Student: Here is the target, an actinomycete flavohemoprotein: MDKKLLEDSLGIIDLPDDGLTVHFYDILFERYPQVKPMFTRDTRLQAAMLRTAVVSVVDHLDDEDWLTADLGALGRRHADLGVTEPMYAAVAECMIAAMAEIGGSRWTADMTAAWTEALTAVASLMLAGYPASEETSGAA

And here is the starting minibinder: SEEEEDELFELYEEDFEDLADDIEDALEAIEDPEERREMGAIIGMFLSVFVFVFQIRGRNVEPLLDRLRRFFRFVRR

Structure prediction before any mutation:
């Protein structure tokens, strides 16, 4: 996992506006056009949330407690909600495509690969917190 | 500042509740359960970004998780 390359890519996409999240929504709405009416409220707060999430991933990639405990605990809560592995991939795909759109000619295939690896690792650590598929394991 | 962050997270929680309500209303119009589940899954995962941020910033995630639980129950119906 290339933290330096991730940090450099943040510099390219960390603009003073909410462009990252506008492009994220554009990609999401292209795939799911019925969702667009759901986002008619003030999107600036959601944009701030998405930016915070992206920065937080990079900032915590070498945080042992986050990697080994916090992500697993969050994953268990997502398992209770019924979130499945394809859902993680779908959101990561939208996020990376939005970053590449903003980066334009400055965005490289290596940056796409680095972010794919990072978000896949985050998803895998969350999924590792999922209980075994048998109900009795949840009782132990 | 910490005061600004506290105010910001109060706004995030309020926005989350309103957003989840609006999304459920829109999804209610979708008759096909498979289509509703598919659209709801990606949107539910997007909503969980709020939970992700709250957790990493040390905020109480339980109100958000309670609302998401109801959301996913609706989606799976």
């Amino acid at each position: 996992m290339d933290k330096k390359l991730l940090e450099d890519s943040l510099g390219i996409i960390d603009l003073p506006d909410d462009g990252l999240t506008v492009h994220f929504y554009d990609i999401l709405f292209e795939r799911y056009p019925q969702v667009k009416p759901m986002f008619t409220r003030d999107t600036r707060l959601q944009a701030a949330m998405l930016r915070t999430a992206v920065v937080s991933v990079v900032d915590h990639l070498d945080d042992e407690d986050w990697l080994t405990a916090d992500l697993g605990a969050l994953g268990r809560r997502h398992a209770d909600l019924g979130v499945t592995e394809p859902m993680y991939a779908a959101v990561a795909e939208c996020m990376i495509a939005a970053m590449a759109e903003i980066g334009g000619s400055r965005w490289t295939a290596d940056m796409t690969a680095a972010w794919t690896e990072a978000l896949t690792a985050v998803a895998s650590l969350m999924l590792a917190g999922y209980p075994a598929s048998e109900e009795t394991s949840g009782a132990a | 500042s910490e005061e600004e962050e506290d105010e910001l997270f109060e706004l995030y929680e309020e926005d989350f509740e309103d957003l989840a309500d609006d999304i459920e209303d829109a999804l209610e119009a979708i008759e096909d359960p498979e289509e509703r589940r598919e659209m709801g899954a990606i949107i539910g995962m997007f909503l969980s970004v709020f939970v992700f941020v709250f957790q990493i910033r040390g905020r109480n995630v339980e109100p958000l998780l309670d609302r998401l639980r109801r959301f996913f129950r609706f989606v799976r119906r």

Where do they meet?

Tutor: The binder's second helix lies across a largely hydrophobic target surface that includes Phe24, Met49, Leu74 and Met87. Its first helix runs past the target's Met38, Arg41 and Leu45, and its third past Arg77 and Leu81. All structures and binding effects here come from computational prediction, not measurement.

Student: What does D18N do to the binder?

Tutor: It is predicted to be tolerated, and the starting design remains the incumbent. Asn18 rests against the target's Arg41 as Asp18 does, so that contact seems not to need a negative charge.

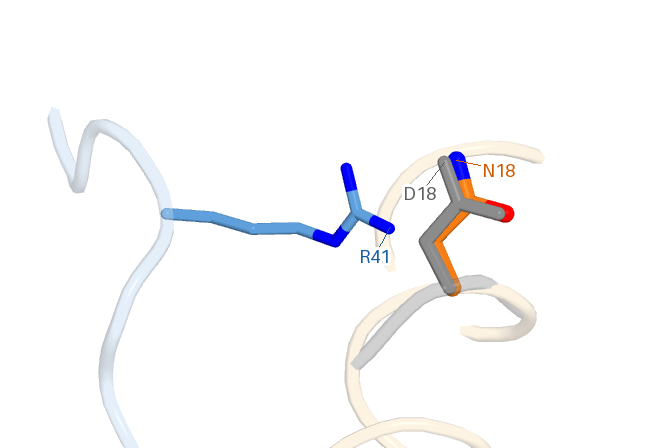
D18N beside target Arg41, with the old side chain gray, the new one orange and target residues blue. Only one of the repeated predictions is pictured each time, with dashes for its possible hydrogen bonds; the text counts only contacts that most of the models share.

Student: And R69E, in the third helix?

Tutor: This too is predicted to be tolerated, without displacing the incumbent. Either side chain leans on the target's Leu81, presumably through its carbon stem, which would leave the terminal charge unimportant.

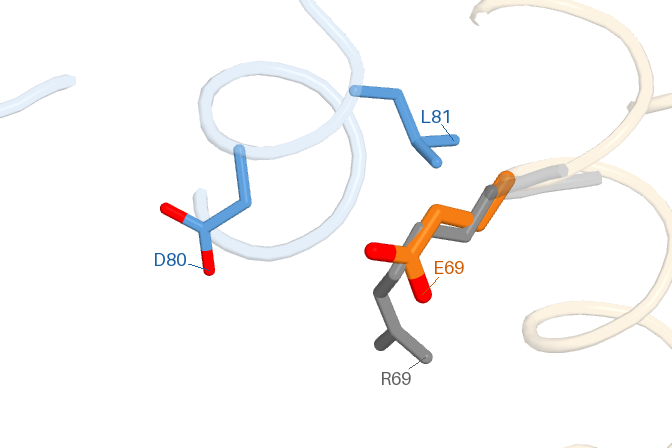
R69E near target Asp80 and Leu81.

Student: What about V53F?

Tutor: That mutation is predicted to be severely damaging. The binder's Val53 nestles among the target's Met49, Thr52 and Ala53, whereas the mutant cannot be placed reliably. A ring probably needs more room than this spot offers.

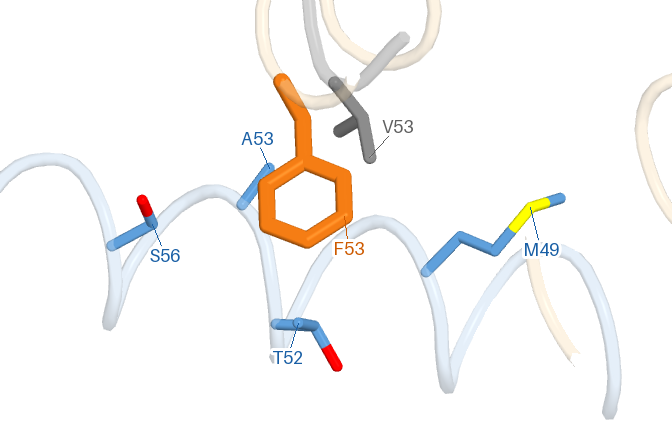
V53F with target Met49, Thr52, Ala53 and Ser56.

Student: How does I56M fare?

Tutor: It is predicted to be neutral, so the incumbent stays. Methionine meets the same target residues as isoleucine, Ser56, His60 and Trp66, suggesting that either nonpolar shape serves.

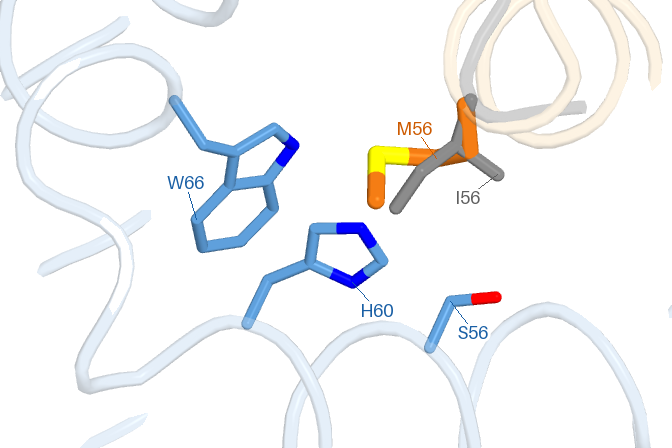
I56M with target Ser56, His60 and Trp66.

Student: And S48A?

Tutor: The change is predicted to be damaging. The binder's Ser48 touches and hydrogen-bonds to the target's His78. Losing the hydroxyl may matter, but the mutant's placement is too uncertain to tell.

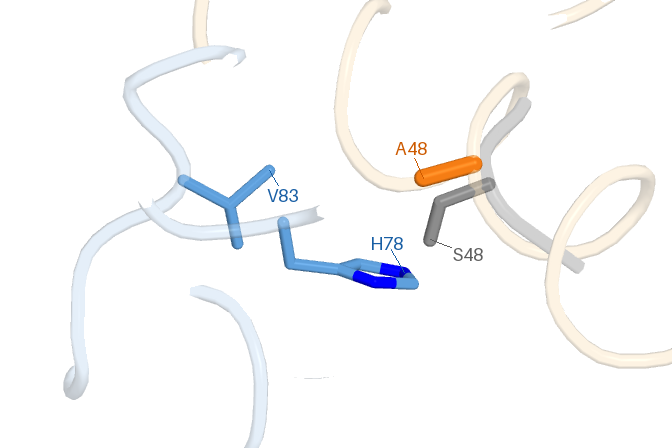
S48A near target His78 and Val83.

Student: What happens with E38I?

Tutor: It is predicted to be very damaging. The binder's Glu38 only grazes the target's Tyr32, and the mutant has no dependable binding arrangement, so the contacts leave this unexplained.

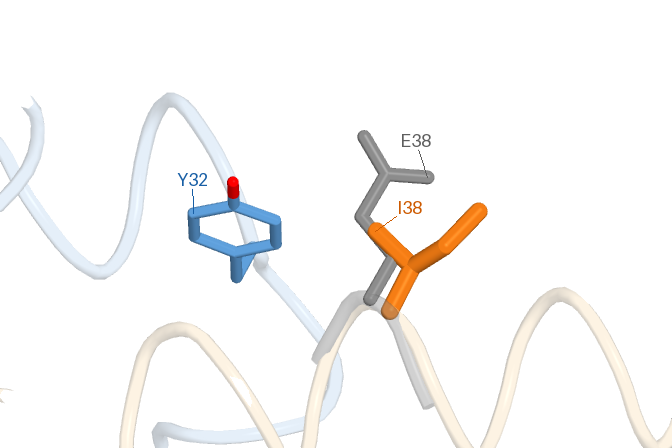
E38I near target Tyr32, with the mutant laid onto the earlier design's pose.

Student: What about F50Y?

Tutor: This mutant is predicted to be advantageous and becomes the incumbent. Tyrosine keeps phenylalanine's contact with the target's Met49, while the binder's Ile43 newly reaches the target's Phe39. Aromatic rings sit well against methionine, but no new hydrogen bond accounts for the hydroxyl's benefit.

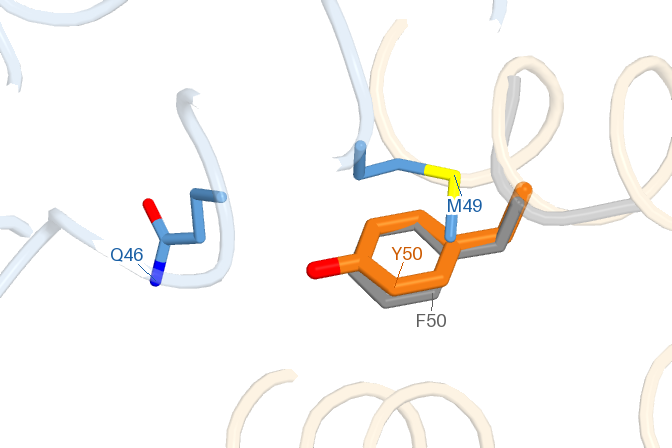
F50Y with target Gln46 and Met49.

Student: With Tyr50 in the binder, what does M45W do?

Tutor: It is predicted to be damaging. The binder's Met45 lies against the target's Met87 and Val91; tryptophan adds Val83 and Tyr88. Elsewhere, hydrogen bonds form to the target's Gln46 and Arg77, and one to Gln34 disappears. The bulky ring may shift the helix unfavorably.

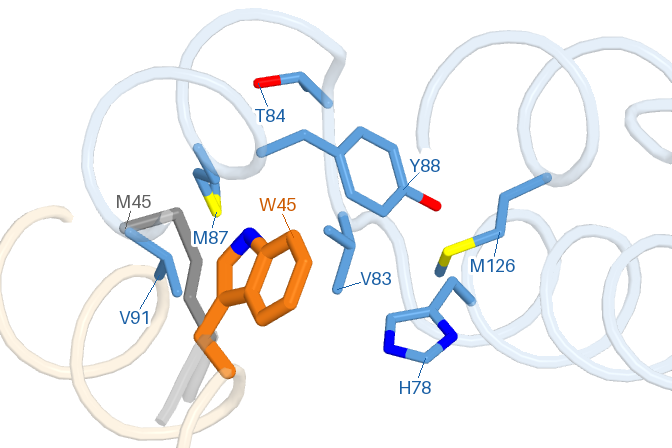
M45W among target His78, Val83, Met87, Tyr88 and Val91.

Student: And M45F?

Tutor: Phenylalanine is also predicted to be damaging. It adds the target's Tyr88 to methionine's partners, but the binder loses touch with the target's His60 and again loses the Gln34 bond. Both results suggest that a flexible chain fits here better than a rigid ring.

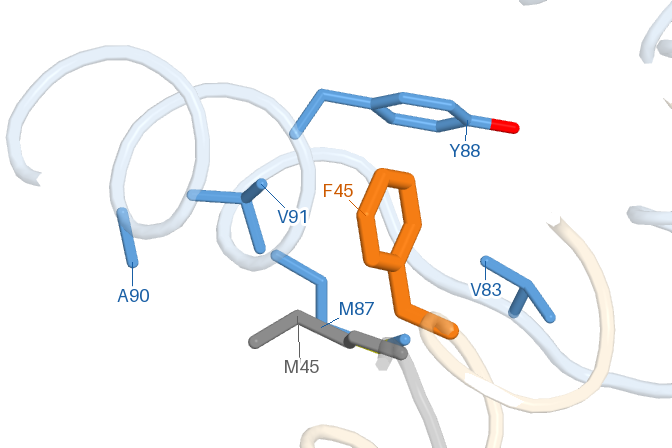
M45F among target Val83, Met87, Tyr88 and Val91.

Student: How does S48A fare on the current incumbent?

Tutor: Once more it is predicted to be damaging. Ser48 sits against the target's His78, while alanine hardly reaches it. This incumbent has no hydrogen bond there, so I infer that serine's close fit matters in itself.

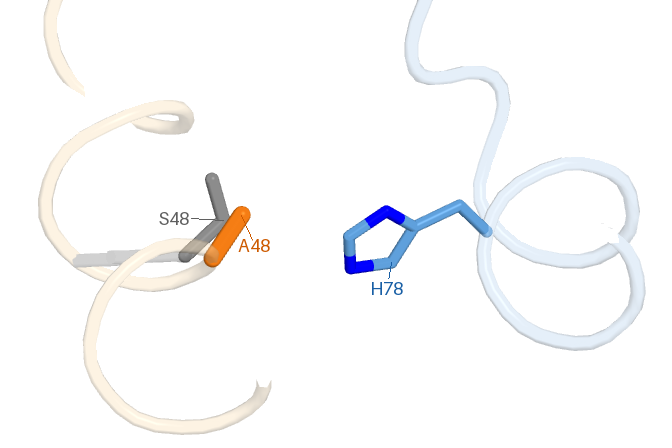
S48A beside target His78.

Student: What about Y50V?

Tutor: The swap is predicted to be damaging. Valine still touches the target's Met49, and the binder's Leu8 and Phe9 now do too. They apparently cannot replace a broad aromatic face at position 50.

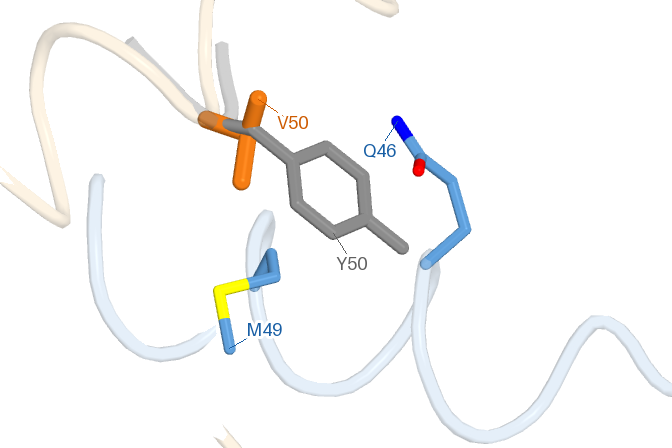
Y50V with target Gln46 and Met49.

Student: And I56P?

Tutor: Proline here is predicted to be damaging. It merely brushes the target's Ser56, His60 and Trp66, against which isoleucine and methionine both settle. It is probably too short, and may also distort the helix.

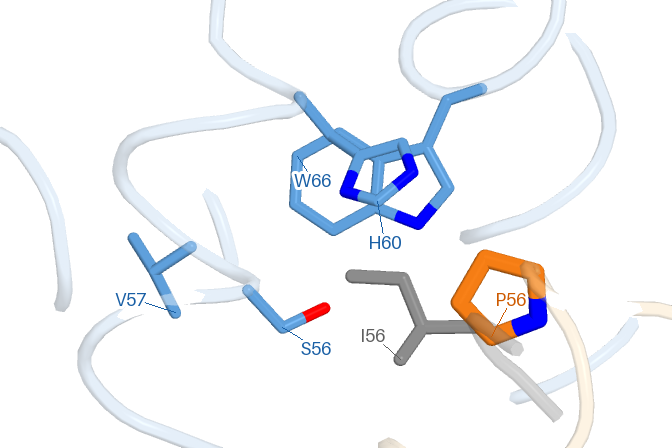
I56P with target Ser56, Val57, His60 and Trp66.

Student: What does L11F do in the first helix?

Tutor: It is predicted to be damaging. The incumbent's Leu11 only skims the target's Leu45, and phenylalanine makes fuller contact. Elsewhere the binder gains a hydrogen bond to the target's Gln46 and loses one to Gln34, which gives no clear explanation.

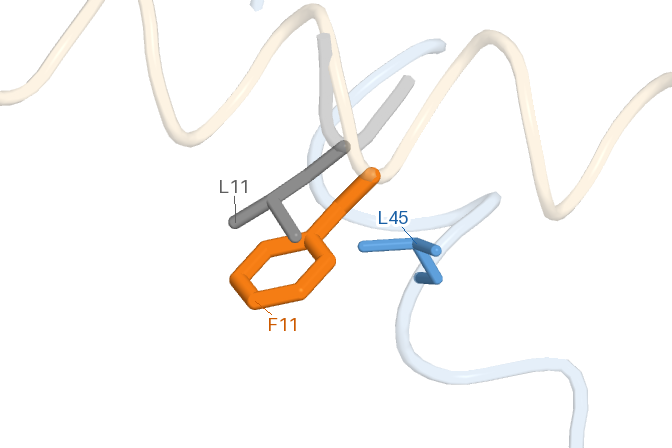
L11F beside target Leu45.

Student: What about F72R?

Tutor: This one is predicted to be highly advantageous, and it takes over as incumbent. The binder's Phe72 rests on the target's Leu81, whereas Arg72 lies against Asp80. A positive charge plausibly suits that acidic neighbor, although no salt bridge appears. Other contacts shift too: the binder's Asp22 hydrogen-bonds to the target's Thr40 and its Ala41 meets Gly82, while the target's Tyr32 is released. The gain may partly reflect this resettling.

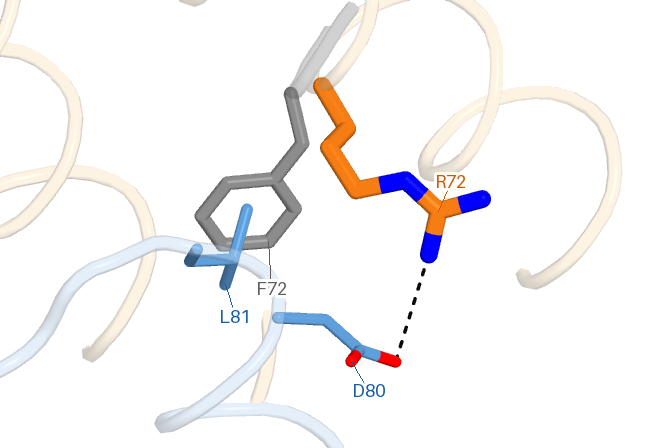
F72R with target Asp80 and Leu81, the old binder laid onto the new pose.

Student: With both Tyr50 and Arg72 in the binder, what does D15F do?

Tutor: It is predicted to be damaging. Asp15 touches the target's Leu45, and phenylalanine extends to Arg41 and Gln46 as well. Those polar neighbors may prefer a carboxylate to a greasy ring.

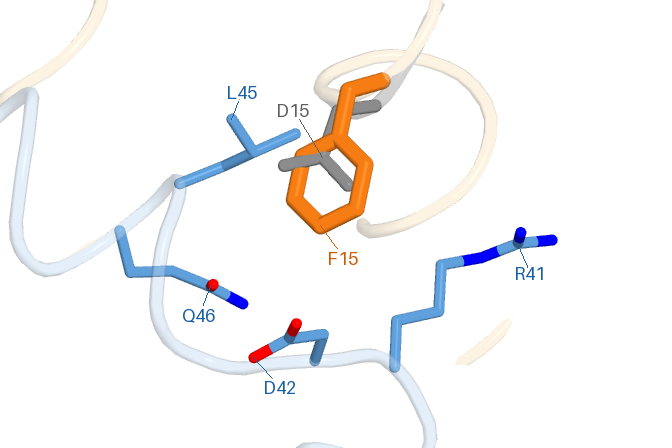
D15F with target Arg41, Asp42, Leu45 and Gln46.

Student: And V53T?

Tutor: Threonine is predicted to be damaging there. It keeps valine's contacts with the target's Met49 and Thr52 but loses Ala53. The two side chains are similar in size, so the likely cost is a hydroxyl in a mostly nonpolar niche.

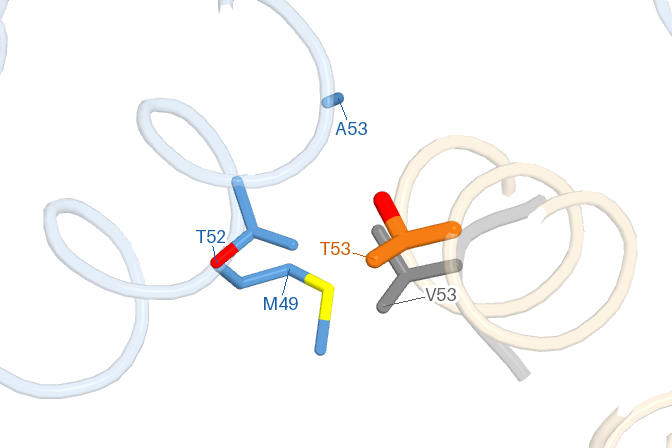
V53T with target Met49, Thr52 and Ala53.

Student: How about Q55L?

Tutor: That is predicted to be damaging. The binder's Gln55 hydrogen-bonds to the target's Asp70, which leucine cannot do and scarcely touches. A regained bond from the binder's Ser48 to the target's His78 apparently does not compensate.

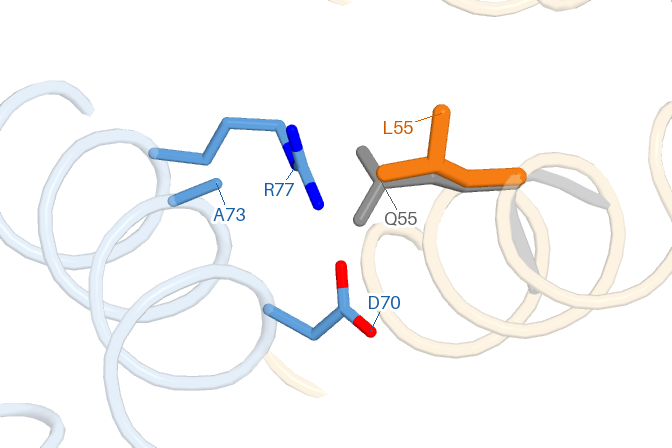
Q55L with target Asp70, Ala73 and Arg77.

Student: Which design is best overall?

Tutor: The one carrying F50Y+F72R, predicted to be far better than the start, with a confidently modelled interface: SEEEEDELFELYEEDFEDLADDIEDALEAIEDPEERREMGAIIGMFLSVYVFVFQIRGRNVEPLLDRLRRFRRFVRR

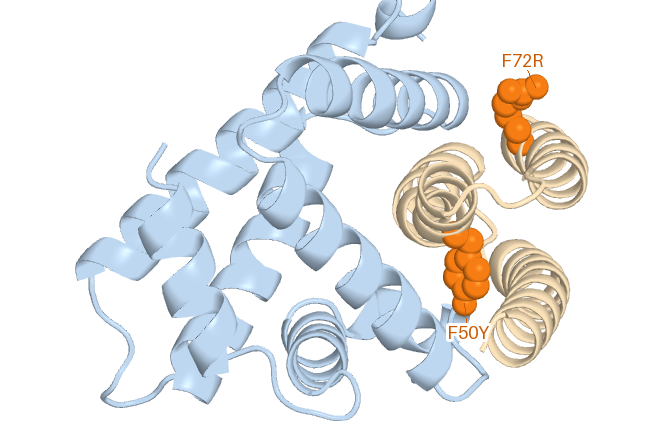
The final complex, target pale blue and binder pale orange, with side chains that differ from the start as orange spheres.

Student: So what does this target want from a binder?

Tutor: The predictions favor a hydrophobic second helix with closely matched side chains. That means flexible Met45 against the target's Met87 and Val91, aromatic Tyr50 on its Met49, small nonpolar Val53 by its Ala53, and isoleucine or methionine at position 56 by its Trp66. The binder's Phe46 and Phe52 also pack extensively, though no mutant tests them.

Around that core, they favor polar residues: the binder's Ser48 near the target's His78, Gln55 bonding to Asp70, and Arg72 beside Asp80. Binder positions 18 and 69 appear more forgiving.

They disfavor rings at binder positions 11, 15, 45 and 53, isoleucine at 38, alanine at 48, valine at 50, threonine at 53, leucine at 55 and proline at 56. In these models, fit and matching chemistry seem to matter more than simply touching more of the target.